Designing a minibinder for a Lacticaseibacillus DUF1642 protein

The binder covers a surface of this DUF1642 domain-containing protein made up of a strand edge, a neighboring loop and a helical patch rich in nonpolar side chains. All structures and outcomes here are computed, and none has been checked by experiment.

Target sequence: MSEEKLYAVKNDEGKYWDFGSDNGDFWTVCDNIRPTATCEKEAKQVSASFGGHVVTLVEEPKKVVLTEEQAKIVENANMDKYPASYIFEPARCCDDEKLLIQALANGYTVAKKKRYLLPMEGFGEHQGYSYMEDGIWYINTAPTQDYAVKHGYTVTKDEYDSAPNWVKILKPVEVTDDGIR

Starting binder: MEEFYFRIDDYDVRLFLNAKDNIVKLKIYFGDGEYELYLPLEDFEGNYDYDYIIRRAKDYAKTFVEYLKLAQQ

Predicted structure:
């Protein structure tokens, strides 16, 4: 469906034409009177007669939702001298390329990945937790599960699935957003 | 900072004591893996004797080795 469009006239000073002015004070920065027209022809006539240029206003595009991995690709592309080439290489499967280009151009939000604690028994009074960072598996102790979550002693499902056998014998505990009591 | 070495079965362990930062660090090596354990001295009541801290750290390392053995069955 085509979207309804609105039109404004903006001058080089960043002011907008007031289509509702009746006192001769037509150029304003922001006003409650009538800053837009529904008819493009009206905006063009104002531009032709009084200067400025026509600005077409549309509803802000919806931001796409990315995975954490996709967001990292877009962040790196944004820093690259050639962002399109950067995105093309990781998106050798065609399904991602359009999404990542849209995210680069229009912004994005990141879907939260579920995280899990991997508790380990036998560490005295404190619970041990296994997690991975930069390809290395660590064990750290924490006095509570909340402490472990706060300090990042958690894994994603993908990290757990790719883990060594000694990690895979651990029983994951899902981290929830409702807090730990 | 003091450094200690010991072995549990086929596993090599390096223990680092950093009293200035109130931290005990263990590095444990097995096959192609490497692990770090961080034990703040506040959890050991801050004034623990080095022999006691080393003994507890060895017990933690033994616990971990038992997990490795279970995974290798």
């Amino acid at each position: 469906m085509s979207e309804e469009k609105l039109y404004a006239v903006k001058n080089d000073e960043g002011k907008y034409w007031d289509f509702g002015s009746d006192n001769g004070d037509f150029w304003t920065v922001c006003d409650n009177i009538r800053p837009t027209a529904t008819c493009e022809k009206e905006a063009k006539q104002v531009s032709a007669s009084f200067g400025g240029h026509v600005v077409t206003l549309v509803e802000e595009p919806k931001k796409v939702v990315l995975t954490e991995e996709q967001a990292k690709i877009v962040e790196n592309a944004n820093m690259d001298k050639y962002p399109a080439s950067y995105i093309f290489e990781p998106a050798r499967c065609c399904d991602d390329e359009k999404l990542l280009i849209q995210a680069l151009a229009n912004g994005y939000t990141v879907a939260k990945k579920k995280r899990y604690l991997l508790p380990m028994e036998g560490f005295g009074e404190h619970q041990g937790y296994s997690y991975m960072e930069d390809g290395i598996w660590y064990i750290n102790t924490a006095p509570t599960q909340d402490y472990a979550v706060k300090h990042g002693y958690t894994v994603t499902k993908d990290e757990y699935d790719s883990a060594p056998n000694w990690v895979k014998i651990l029983k994951p505990v899902e981290v929830t957003d409702d807090g730990i009591r | 900072m003091e450094e200690f070495y010991f072995r549990i079965d086929d596993y090599d362990v390096r223990l680092f004591l950093n009293a200035k930062d109130n931290i005990v660090k263990l590095k444990i090596y097995f096959g192609d893996g490497e692990y770090e354990l961080y034990l703040p001295l506040e959890d050991f009541e801050g004034n623990y004797d080095y022999d006691y801290i080393i003994r507890r750290a060895k017990d933690y390392a033994k616990t971990f080795v038992e997990y490795l053995k279970l995974a290798q069955q």

At the start, the binder's fourth strand lies along target Y138, I139 and N140. Its helix sets Y60 and T63 against target F123, while F64, Y67, L68 and A71 cover the patch formed by target M120, W166, I169 and L170. Below, residues numbered up to 73 are the binder's, and those from 120 upward are the target's. Each candidate is compared with the parent sequence, the best design so far.

1. What happens with P40→Y/Y60→A, one change in the strand and one in the helix? The candidate is a better predicted binder. P40 had no steady target contact, whereas Y40 rests on N140 and forms backbone hydrogen bonds with I139 and T141. Proline lacks an amide hydrogen, so replacing it plausibly helps the strands pair. A60 still touches F123 but gives up the tyrosine's hydrogen bond to that residue's backbone. Neither change can take sole credit, and both enter the parent sequence.

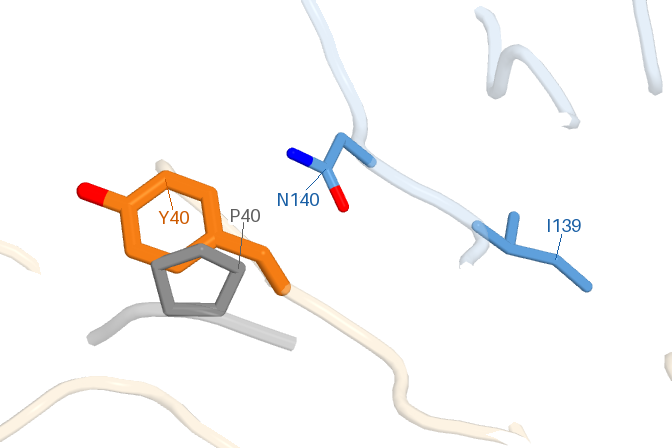
P40→Y near target I139 and N140, with the old binder laid onto the new pose, the old side chain gray, the new one orange and target residues blue. In every panel, a dashed line is a polar contact in that particular model; the text goes by what most predictions agree on, which may be fewer bonds.

2. How does Y38→H/E42→S fare? The modelled interaction gets weaker. Y38 lay against I136 and Y138 and paired with the backbones of W137 and I139; H38 picks up N140 but loses I136 and the W137 bond. In the binder's loop, S42 only grazes H126, where E42 was hydrogen-bonded to H126 and T141. Either change could be responsible, and both are dropped.

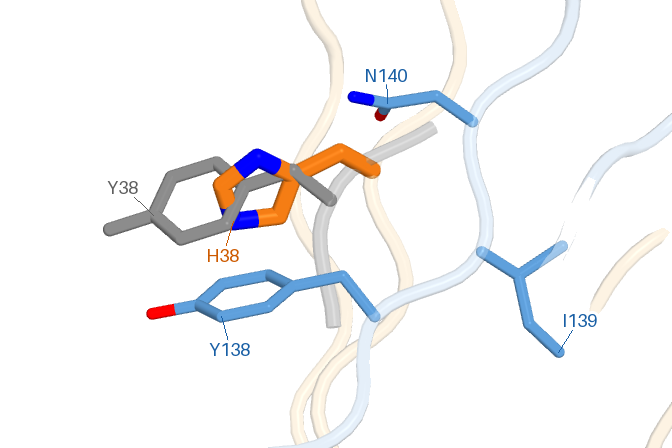
Y38→H near target Y138, I139 and N140, with the old binder laid onto the new pose.

3. What does a larger helix side chain, A60→L, do? It is predicted to diminish binding. Leucine meets F123 just as alanine did, while the binder's strand loses contacts from Y35 to W166 and from L37 to W137 and W166. Binder E45 also comes close to the like-charged target E125. The cost may lie in these shifts rather than at position 60 itself, and alanine stays.

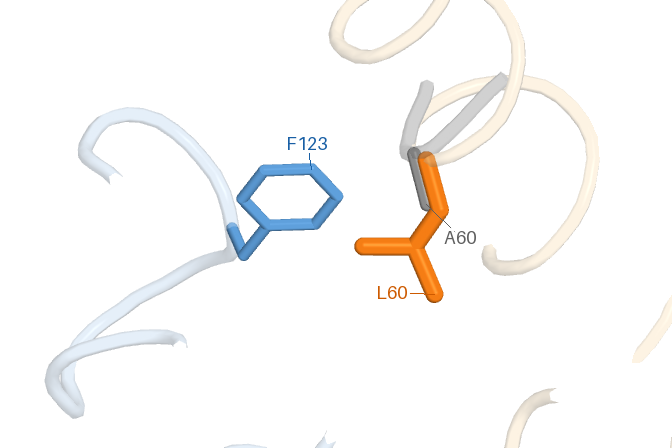
A60→L beside target F123.

4. And Y40→P/A60→D, which restores the proline and adds an acid? This is a poorer predicted binder. P40 touches H126 but lacks the backbone bonds to I139 and T141, consistent with proline interrupting strand pairing. D60 puts a charge against the nonpolar ring of F123, which may also be unfavorable. The parent sequence stands.

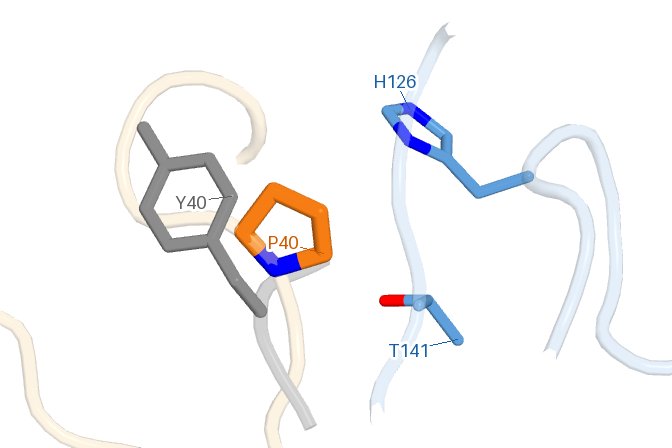
Y40→P near target H126 and T141, with the old binder laid onto the new pose.

5. What comes of L41→E/L70→F? The pair is expected to reduce affinity. In the helix, F70 settles against I169, which leucine hardly reached. In the loop, E41 loses the leucine's faint contact with T141, and neighboring Y40 loses its N140 packing and its backbone pairing with T141. Disturbing the strand's end may outweigh the added nonpolar contact, so neither change is kept.

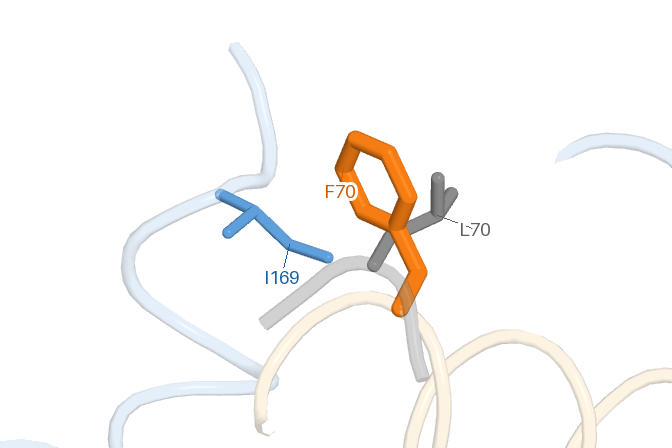
L70→F beside target I169.

6. What about two lysines, G33→K/E42→K? Together they are predicted to boost binding. Position 33 makes no steady target contact before or after. K42 trades the glutamate's hydrogen bonds to H126 and T141 for a light touch on N140 and T141, and binder Y67 gains contact with F123. These contacts do not clearly explain the gain, though added positive charge might suit a target carrying acids such as E121 and E125. Both lysines are carried forward.

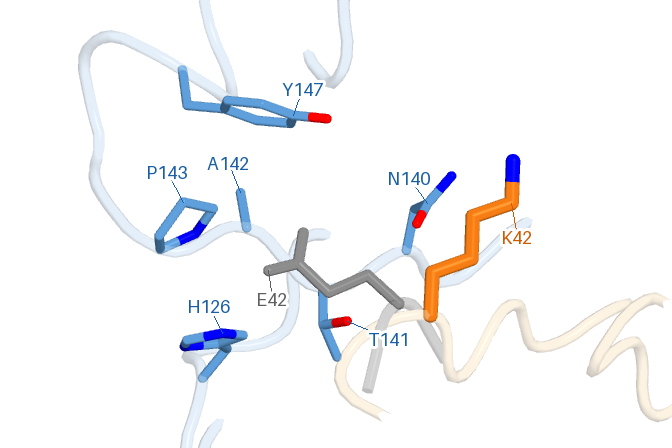
E42→K among target H126, N140, T141 and Y147.

7. What follows when Y35→M/Y38→L replaces two tyrosines in the strand? The modelled interaction weakens. M35 brushes W166 as lightly as Y35 did. L38 keeps the contacts with I136 and Y138 but, like histidine earlier, loses the backbone bond to W137. Tyrosine may hold this stretch in place better, although position 38 is not tested alone. Both tyrosines remain.

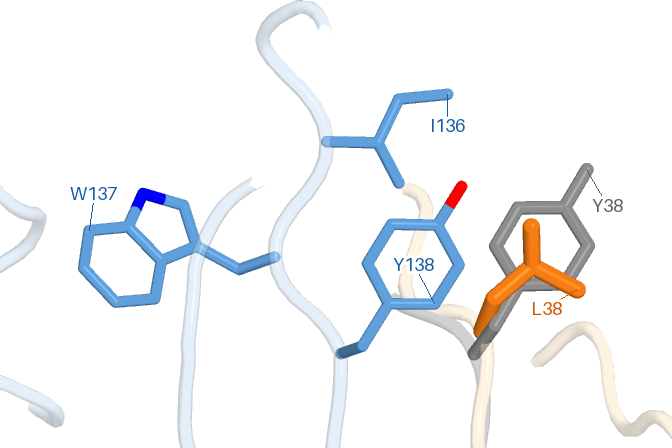
Y38→L near target I136, W137 and Y138.

8. Does Q72→N, shortening a side chain by one carbon, matter? It is expected to enhance affinity. Q72, at the end of the helix, had no steady partner, whereas N72 hydrogen-bonds to N165. The shorter arm probably places its amide at a more suitable distance. Binder L39 and F64 also gain contact with F123, and L37 with W137. N72 joins the parent sequence.

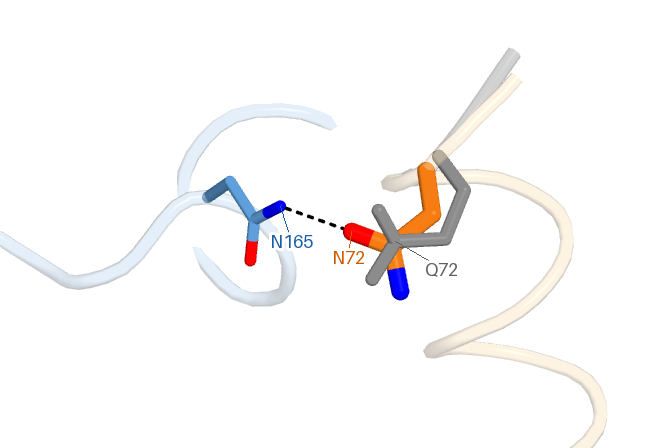
Q72→N beside target N165.

9. What is the effect of I23→L/Y40→R? Predicted binding is about the same. Position 23, in the third strand, stays out of steady contact. R40 keeps the N140 packing and I139 backbone bond, and adds a bond to T141 while losing Y138. Elsewhere, L39 and F64 leave F123, and K42 loses a hydrogen bond to Y153. Position 40 seems to depend more on its backbone than on a ring. The parent sequence is retained.

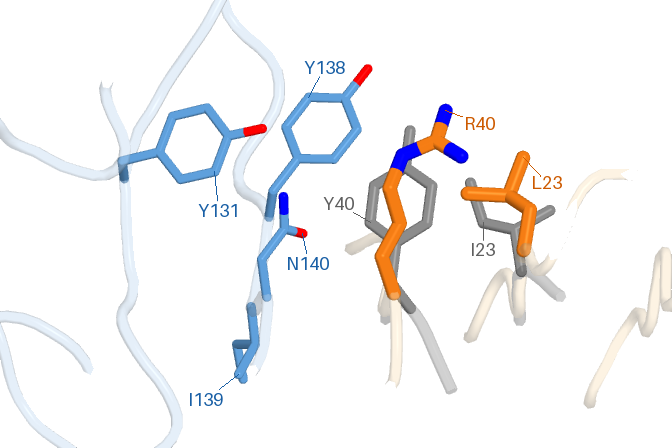
Y40→R, shown with I23→L, near target Y131, Y138, I139 and N140.

10. How does L37→M, exchanging one nonpolar strand residue for another, turn out? The result is a poorer predicted binder. L37 reaches W137, I139 and W166, but M37 holds only I139. A flexible, unbranched chain apparently fits less well between the two tryptophans, so leucine stays.

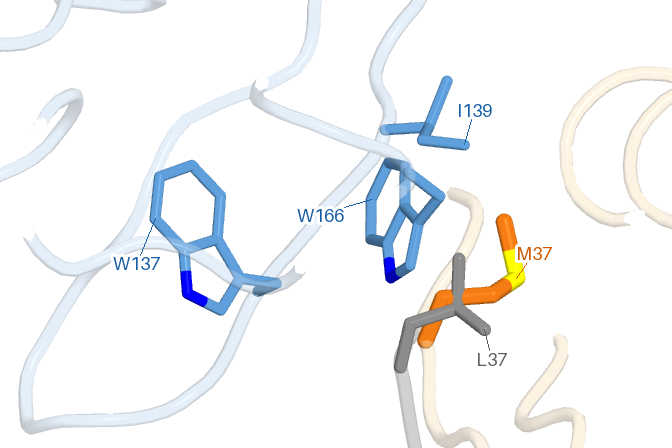
L37→M among target W137, I139 and W166.

11. What does A60→L do in the present parent sequence? Predicted affinity is essentially unchanged. Leucine makes fuller contact with F123, which alanine now scarcely touches, and binder Y35 gains a hydrogen bond to N165. The strand contacts lost in candidate 3 survive here, suggesting that the effect depends on the surrounding sequence. With no clear gain, A60 remains.

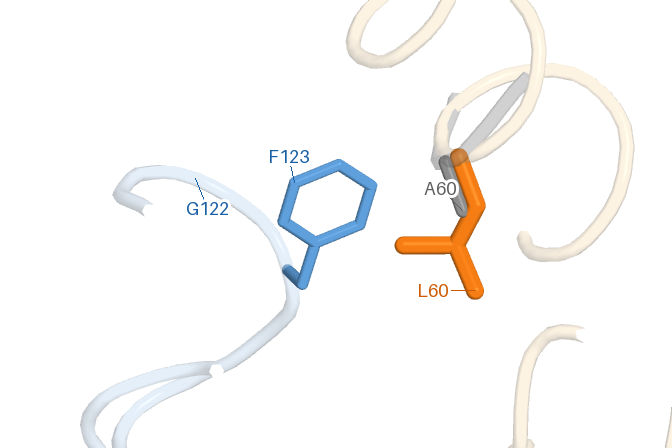
A60→L near target G122 and F123.

12. And a smaller branched residue, L37→V? The modelled interaction holds steady. V37 keeps W137, I139 and W166 and adds Y138. Valine suits strands and preserves the tryptophan contacts that methionine lost, which may explain why it is tolerated. It does not displace leucine.

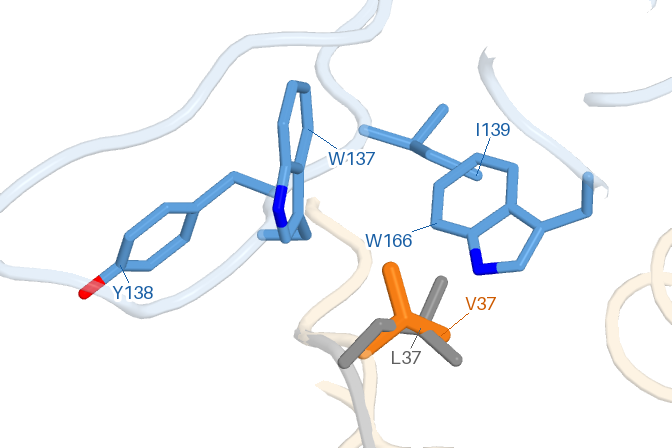
L37→V among target W137, Y138, I139 and W166.

13. What happens with F64→M/A71→L in the helix? This candidate is a far poorer predicted binder. M64 keeps I139 and W166 but exchanges F123 for M120. L71 keeps N165 and W166 but loses I169, which binder Y67 now touches. Binder Y35, L37 and L39 each lose an aromatic partner too. Removing a central ring, crowding the alanine's site, or both may unsettle the packing, and the pair is discarded.

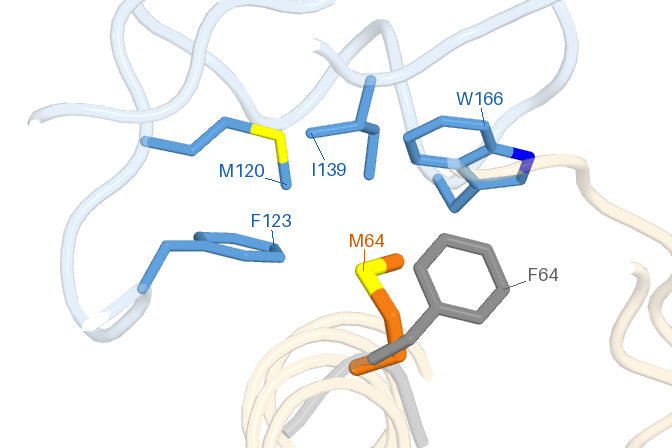
F64→M among target M120, F123, I139 and W166.

14. How does a swap of isomers, L68→I, fare? It is expected to reduce affinity. L68 rests on W166, while I68 has no steady target contact, and binder L37 loses W137 as well. Isoleucine branches closer to the backbone and probably cannot reach the tryptophan from this helix position. Leucine is kept.

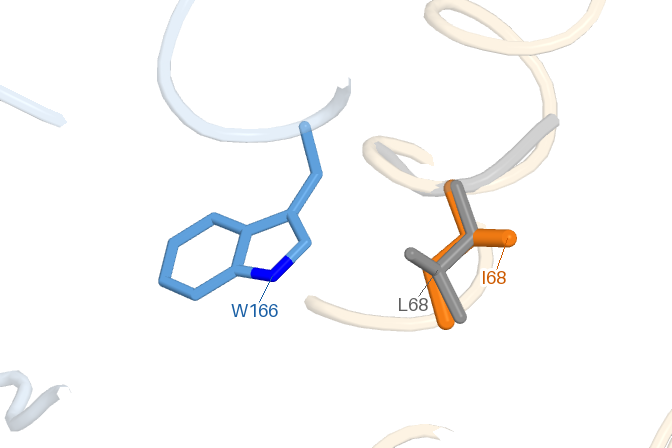
L68→I beside target W166.

15. What does combining L37→V/A60→L bring? Predicted binding stays about level. As in the separate candidates, V37 adds Y138 to the leucine's contacts, L60 meets F123 more fully, and Y35 bonds to N165. Extra contacts do not necessarily add up to a gain, and the parent sequence stands.

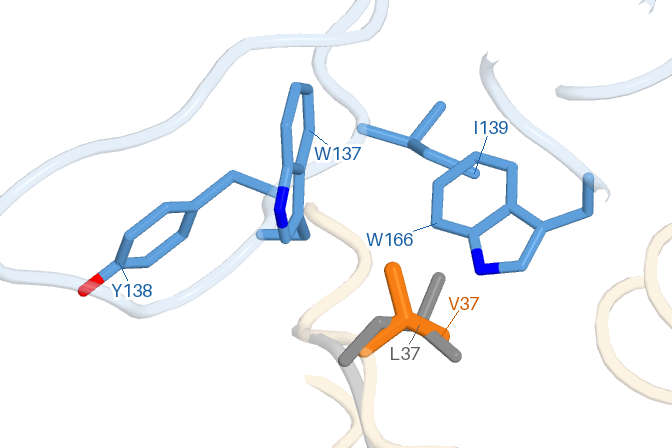
L37→V among target W137, Y138, I139 and W166.

The best design overall is candidate 8, carrying G33→K/P40→Y/E42→K/Y60→A/Q72→N. It is a far better predicted binder than the starting design, and its interface is modelled with confidence.

Final binder: MEEFYFRIDDYDVRLFLNAKDNIVKLKIYFGDKEYELYLYLKDFEGNYDYDYIIRRAKDAAKTFVEYLKLANQ

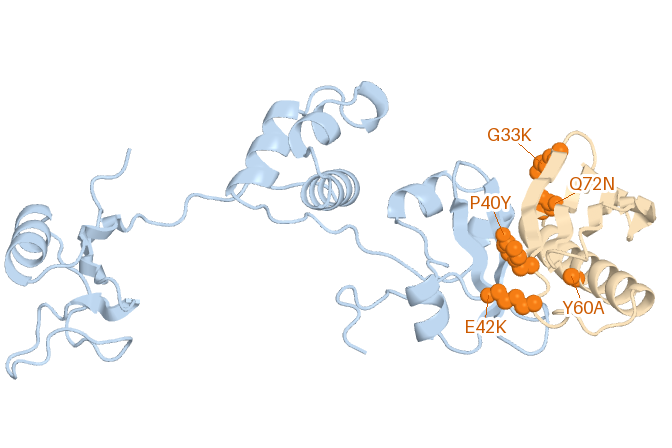
The whole final complex, with the target pale blue, the binder pale orange and the side chains that differ from the start shown as orange spheres.

The predictions favor a binder strand that pairs with the target's backbone at W137 and I139. Tyrosine suits binder position 38, and tyrosine or arginine serves at 40. Position 37 favors leucine or valine, reaching target W137, I139 and W166.

On the helix, the favored arrangement has aromatic F64 and Y67 against the target's nonpolar patch, L68 on W166 and small A71 beside I169. Position 60 needs no more than alanine. Polar contacts line the rim: binder T63 bonds to the backbone of G122, K42 to N140 and Y153 in the final model, and N72 to N165, the one gain traced to a single change.

The predictions argue against methionine at 37, isoleucine at 68 and, above all, F64→M/A71→L together. Proline at 40, acids at 41 or 60, and histidine or leucine at 38 are also suspect, though each was introduced only alongside another change.